# Reading an antibody interface with a Rieske domain protein

The target is a Rieske domain-containing protein from Betaproteobacteria, possibly a single domain of it. The binder is an antibody Fv with a heavy chain (HC) and a light chain (LC), each numbered sequentially.

Target: MSDLPPPQHWFDVPGAPAPGTLLGLRDTLVDGAACMHTVQTFKLLLLRSGPEVKAYVNRCAHFGVPLAEKQQHLIYTPHTSVSCNVHYAQYRWSDGLCTSGDCEGESLLPIPLEVDAQGHIRIAQDAPTP

Starting design: VH: EVKLHQSGAELVNPGASVKISCKAPGYTSGSLVIEWVKQRPGHGLEWIGEIDIKRGKTNYNEKFKDKATFTADTSSNTAYMQLSSLTSDDSAVYYCAKRPYDYWGQGTTVTVSS VL: DIELTQSPSSMYASLGERVTITCKASQDINKRLNWFQQKPGKSPKTLIYHANALDDGVPSRFSGSGSGQDYSLIISSLEFEDMGIYYCLQFLRLPLTFGGGTKLELK

Nothing here is measured in a lab: the structures and the effects of substitutions are all computer predictions.

In the starting design, HC Tyr27 and Lys98 meet target Glu69, HC Asp52 hydrogen-bonds to target His87, and HC Arg99 lies along target Asn85, Val86 and Tyr88. The LC covers the target from Lys70 to Thr77. Each step is compared with the parent sequence, meaning the best design so far.

## Step 1

Evaluate arginine in place of HC Ser31, glycine in place of HC Asp52 and serine in place of LC Asn30: is the predicted binder better, worse or equivalent?

Result: Far worse, so the parent sequence stays. In CDR-H1, Arg31 turns glancing contacts into packing on target Val65, Glu69 and Val86, a salt bridge to Glu69 and a hydrogen bond to the Pro66 backbone. However, Gly52 in CDR-H2 loses the hydrogen bond to target His87, and Ser30 in CDR-L1 loses the one to target Thr77. These losses may outweigh the gains, though no substitution is isolated.

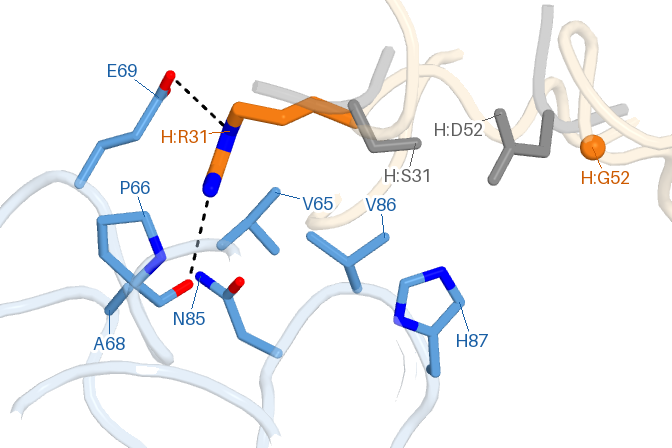
Arginine in place of HC Ser31 and glycine in place of HC Asp52, with old side chains gray, new ones orange and target residues, including Glu69, Val86 and His87, blue. Each close-up shows one of several predicted models, with close polar atoms joined by dashes; the text follows the consensus of the predictions, so the two can differ.

## Step 2

With phenylalanine in place of HC Asp52, asparagine in place of LC Asp56 and tyrosine in place of LC Phe91, would the variant be expected to bind less well than the parent sequence?

Result: Yes, far less well, and it is dropped. No reliable binding position emerges, so the new contacts are unknown. The old residues hydrogen-bond to target His87, pair with Lys70 and pack against Ile75, respectively. Removing two engaged carboxylates is a plausible cause.

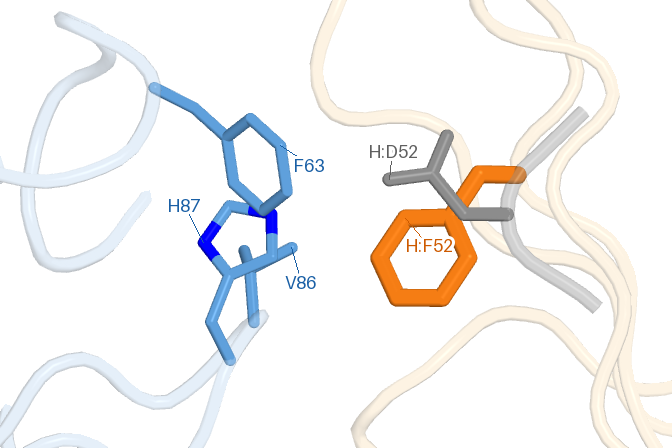
Phenylalanine in place of HC Asp52, with target Phe63, Val86 and His87.

## Step 3

Before serine in place of LC Asp56 goes on the order sheet, is it predicted to hurt binding?

Result: Yes, binding suffers, and Asp56 stays. Serine keeps this CDR-L2 position's hydrogen bond to target Gln72 but cannot form the salt bridge to Lys70. The negative charge appears to matter.

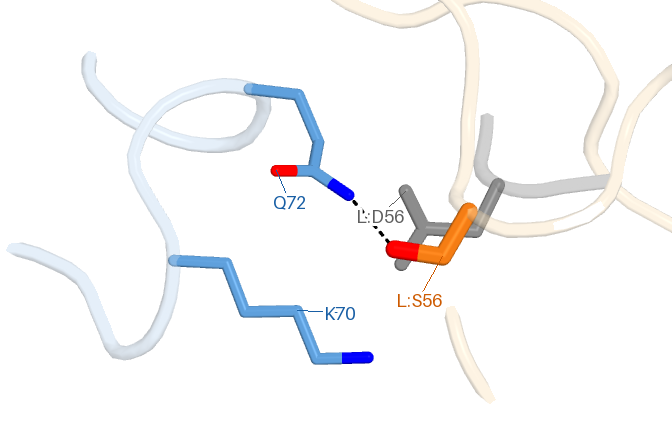
Serine in place of LC Asp56, with target Lys70 and Gln72.

## Step 4

Up, down or flat: how does glutamate in place of HC Lys98 affect predicted binding?

Result: Down, so Lys98 stays. The charge reversal in CDR-H3 removes a salt bridge to target Glu69, which already has the acidic HC Asp102 nearby. HC Asp102 gains a salt bridge to target Lys70, apparently too little compensation.

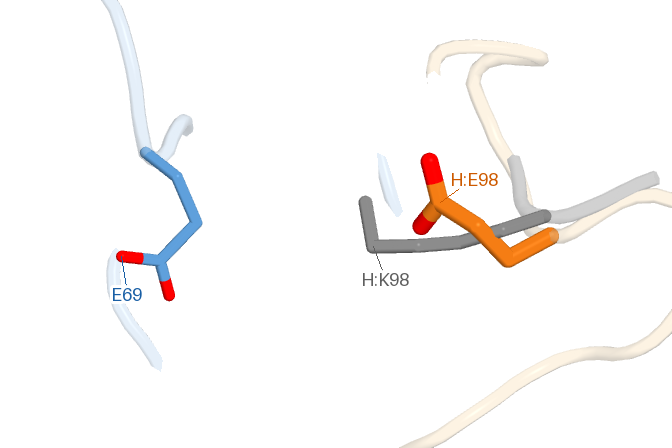
Glutamate in place of HC Lys98, with target Glu69.

## Step 5

Can glutamine in place of HC Lys54 out-bind the parent sequence in the prediction?

Result: No, it roughly ties and is not kept. Neither side chain at this CDR-H2 position holds a lasting contact with the target, which probably explains why the charge matters little.

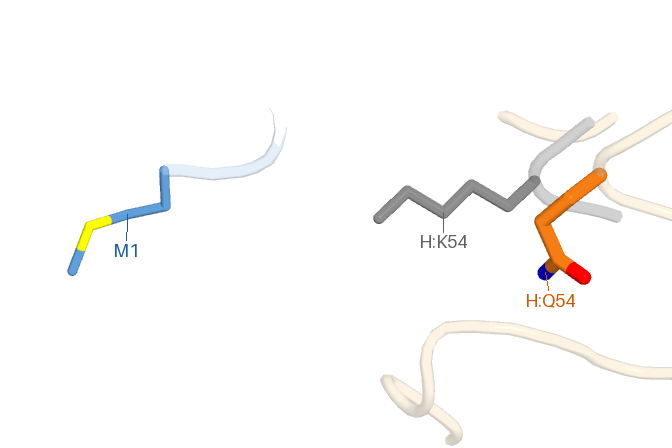
Glutamine in place of HC Lys54, with target Met1.

## Step 6

In deciding which designs to keep, should we expect tyrosine in place of LC Leu94 to bind worse than the parent sequence?

Result: No, it should bind better, and it becomes the parent sequence. Leucine at this CDR-L3 position has no stable target contact, whereas tyrosine packs against target Tyr88. The longer, flat aromatic side chain seems to close a gap.

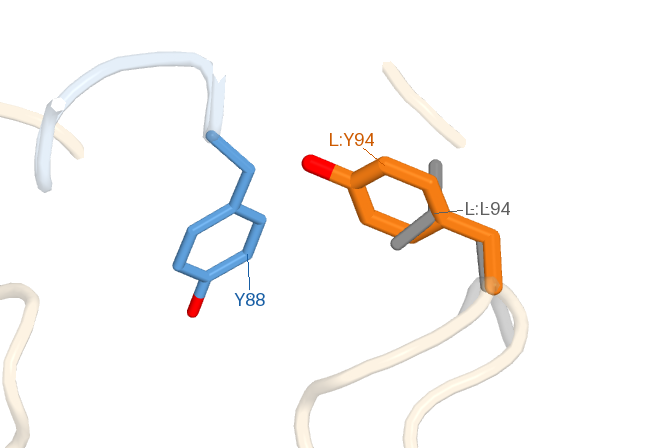
Tyrosine in place of LC Leu94, with target Tyr88.

## Step 7

Evaluate proline in place of HC Gly30, tyrosine in place of HC Arg55 and proline in place of LC Ala53: is the predicted binder better, worse or equivalent?

Result: Better, and all three carry forward. In CDR-H1, Pro30 packs against target Val65, which glycine only grazes. Tyr55 in CDR-H2 retains the contact with target Phe63, and Pro53 in CDR-L2 the one with Gln72. Prolines may stiffen the loops, and an aromatic ring may suit Phe63, but the credit cannot be divided.

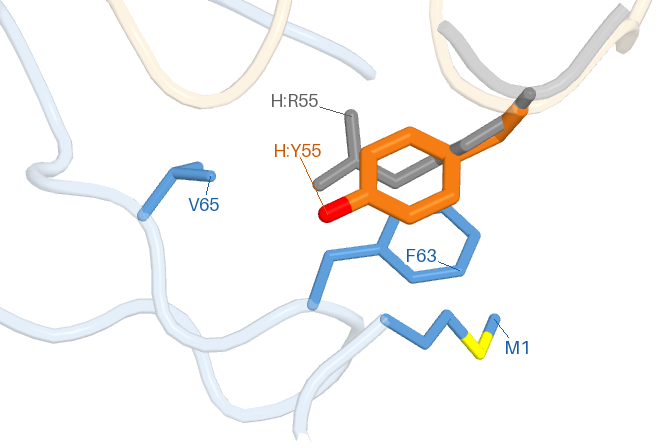
Tyrosine in place of HC Arg55, with target Met1, Phe63 and Val65.

## Step 8

Would asparagine in place of LC Lys31 be expected to bind less well than the parent sequence?

Result: No, about as well, and the parent sequence is unchanged. Neither residue at this CDR-L1 position engages the target consistently. Neighboring LC Asn30 gains packing against target Thr77, with no evident benefit.

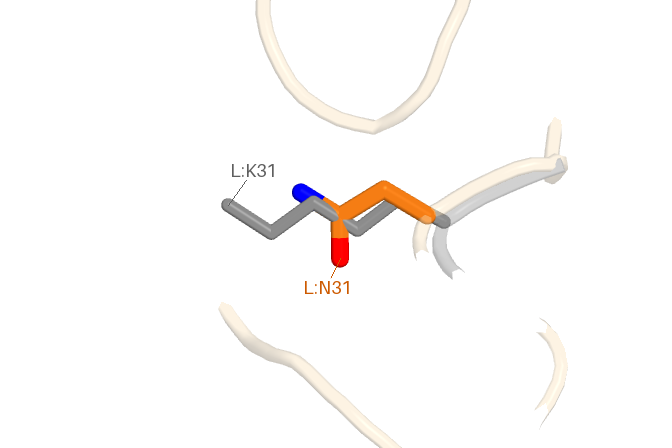
Asparagine in place of LC Lys31, with no target residue close enough to draw.

## Step 9

Before ordering tryptophan in place of HC Arg99, glutamate in place of HC Asp102 and serine in place of LC Tyr94, is the combination predicted to hurt binding?

Result: Yes, severely, and it is discarded. The complex cannot be placed with confidence. In the parent sequence, Arg99 hydrogen-bonds to target Tyr88 and the Val86 backbone, Tyr94 packs against Tyr88, and HC Asp102 rests on target His73. Replacing two partners of Tyr88 together may be the problem.

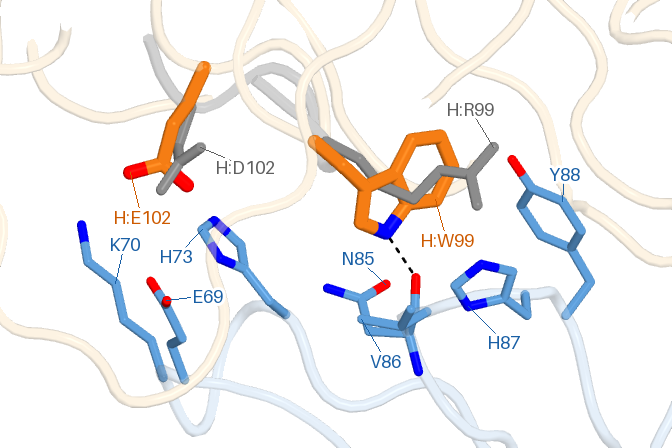
Tryptophan in place of HC Arg99 and glutamate in place of HC Asp102, with target residues including Glu69, His73, Val86 and Tyr88.

## Step 10

Up, down or flat: how do tryptophan in place of HC Val33, phenylalanine in place of HC Arg99 and serine in place of LC Tyr49 affect predicted binding?

Result: Sharply down, and none is kept. Again there is no dependable model of the complex. Val33 in CDR-H1 normally packs against target Val86, and framework Tyr49 against Gln72 and His73, with a hydrogen bond to the latter. Phenylalanine cannot supply Arg99's side-chain hydrogen bonds, but any of the three substitutions could contribute.

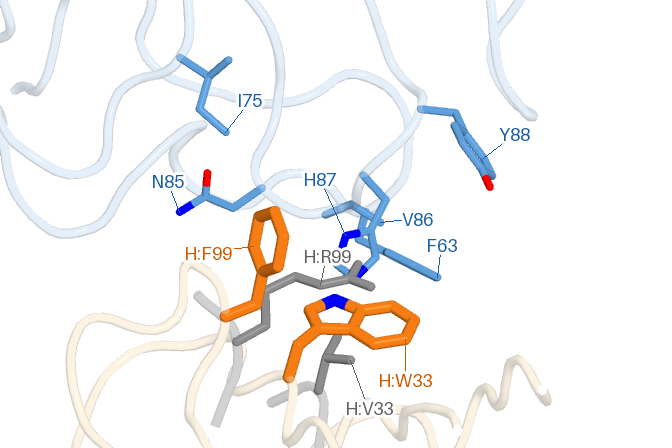
Phenylalanine in place of HC Arg99 and tryptophan in place of HC Val33, with target residues including Asn85, Val86, His87 and Tyr88.

## Step 11

Can lysine in place of HC Val33 out-bind the parent sequence in the prediction?

Result: No, it falls short, and Val33 stays. Lysine trades packing against target Val86 for a hydrogen bond to its backbone. HC Ser31 also loses its Val86 packing, while HC Arg99 and Pro100 gain contact with target Asn85. A long, charged side chain probably fits poorly beside this nonpolar spot.

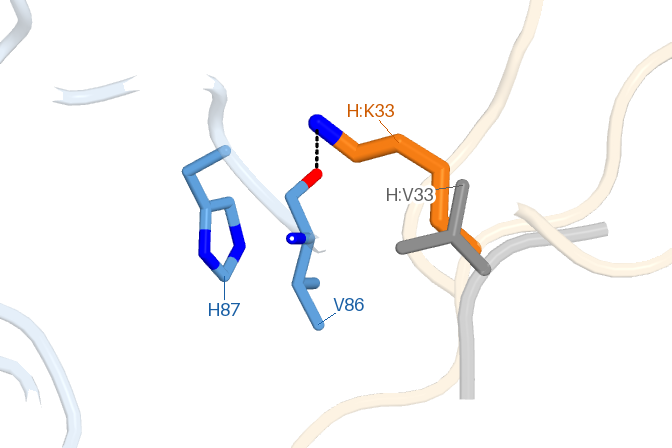
Lysine in place of HC Val33, with target Val86 and His87.

## Step 12

Should we expect a variant with glycine in place of HC Ser29, asparagine in place of LC Lys31 and lysine in place of LC Leu96 to bind worse than the parent sequence?

Result: No, it should bind better, and it becomes the parent sequence. Leu96 in CDR-L3 only brushes target Tyr88, while lysine both packs against it and hydrogen-bonds to it. Gly29 in CDR-H1 gives up a faint contact with target Glu69, and Asn31, neutral alone in step 8, still makes no steady contact. Lys96 is thus the likeliest contributor, though it is not tested alone.

Elsewhere, HC Arg99 gains a hydrogen bond to the target's Asn85 backbone, and LC His50 swaps its backbone partner Tyr76 for Gln72 and Leu74. HC Val33 and Arg99 stop packing against target Val86.

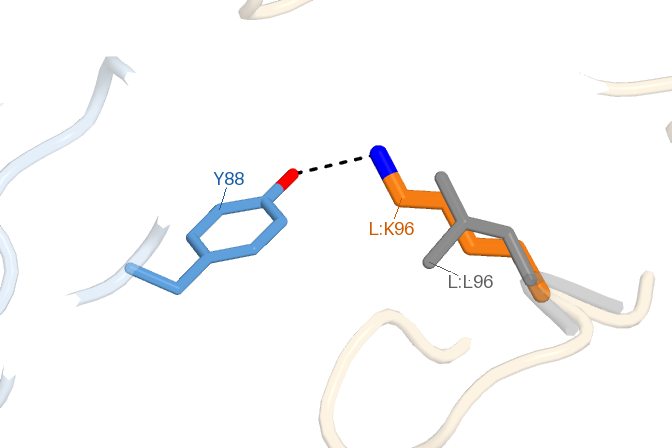
Lysine in place of LC Leu96, with target Tyr88.

## Step 13

Evaluate tyrosine in place of HC Asp52, lysine in place of LC Asn30 and leucine in place of LC Tyr49: is the predicted binder better, worse or equivalent?

Result: Worse, so the parent sequence stands. Tyr52 packs against target Phe63, Val86 and His87 and hydrogen-bonds to the Val86 backbone, but loses the bond to His87. Lys30 loses target Thr77, and Leu49 keeps Gln72 but loses His73. Nearby contacts shift too. As in step 1, added packing seems not to repay lost hydrogen bonds.

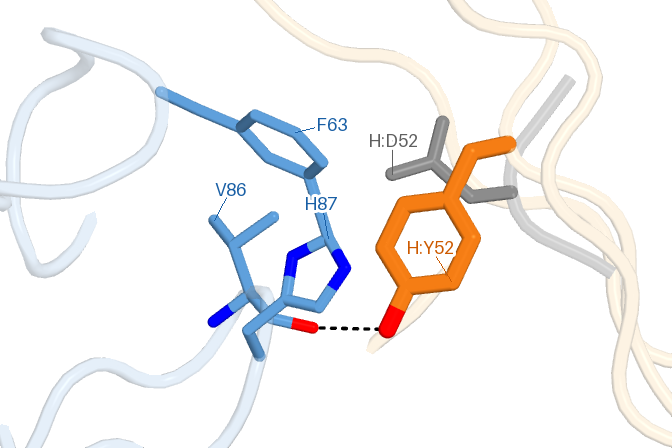
Tyrosine in place of HC Asp52, with target Phe63, Val86 and His87.

## Step 14

Would leucine in place of LC Tyr94 be expected to bind less well than the parent sequence?

Result: Yes, less well, and Tyr94 stays. Reversing step 6 removes this position's packing against target Tyr88. HC Arg99 also loses its bond to the target's Asn85 backbone while regaining Val86 packing. The aromatic ring appears useful even with LC Lys96 present.

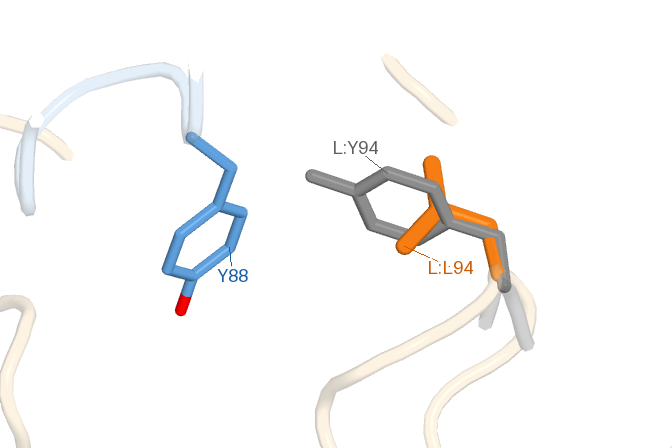
Leucine in place of LC Tyr94, with target Tyr88.

## Step 15

Before threonine in place of HC Ser31 goes on the order sheet, is it predicted to hurt binding?

Result: No, it is essentially neutral, and Ser31 stays. Threonine keeps the packing against target Val86 and adds Val65, but its extra methyl group brings no clear gain.

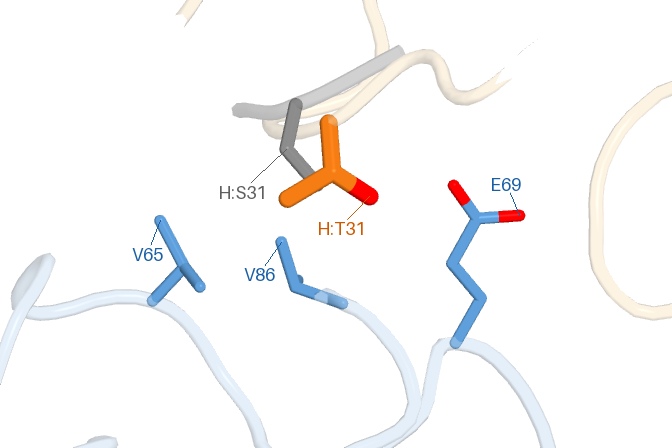
Threonine in place of HC Ser31, with target Val65, Glu69 and Val86.

## What this target wants from a binder

The best design comes from step 12 and is predicted to bind far better than the start, with a confidently modelled interface. It carries the substitutions HC Gly29, Pro30 and Tyr55, and LC Asn31, Pro53, Tyr94 and Lys96.

Final design: VH: EVKLHQSGAELVNPGASVKISCKAPGYTGPSLVIEWVKQRPGHGLEWIGEIDIKYGKTNYNEKFKDKATFTADTSSNTAYMQLSSLTSDDSAVYYCAKRPYDYWGQGTTVTVSS VL: DIELTQSPSSMYASLGERVTITCKASQDINNRLNWFQQKPGKSPKTLIYHANPLDDGVPSRFSGSGSGQDYSLIISSLEFEDMGIYYCLQFLRYPKTFGGGTKLELK

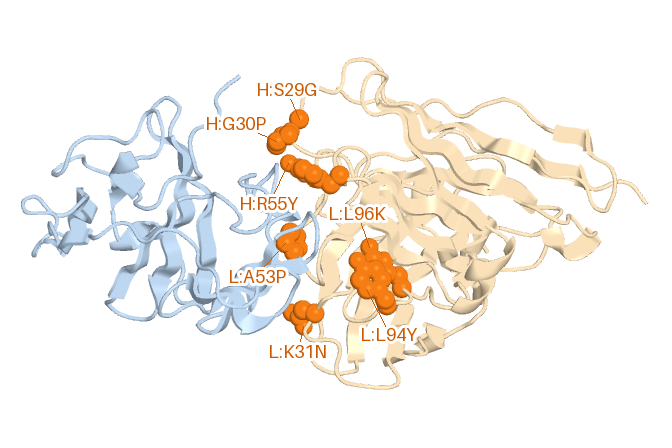
The whole final complex, with the target pale blue, the binder pale orange and side chains that differ from the start as orange spheres.

The predictions favor surrounding target Tyr88 with an aromatic ring at LC 94 and, less certainly, long hydrogen-bond donors at HC 99 and LC 96. They also favor complementary charges: lysine at HC 98 for target Glu69 and aspartate at LC 56 for target Lys70.

Evidence from grouped substitutions supports keeping HC Asp52, LC Asn30 and LC Tyr49 as hydrogen-bond partners for target His87, Thr77 and His73, respectively. It also supports rings at HC 30, HC 55 and LC 53, against target Val65, Phe63 and Gln72. HC 31 accepts serine or threonine, and HC 54 and LC 31 tolerate the neutral amides tried.

The predictions argue against breaking the salt bridges to target Glu69 and Lys70, putting lysine at HC 33, or giving up established hydrogen bonds for bulk. Extra contacts alone do not guarantee better predicted binding.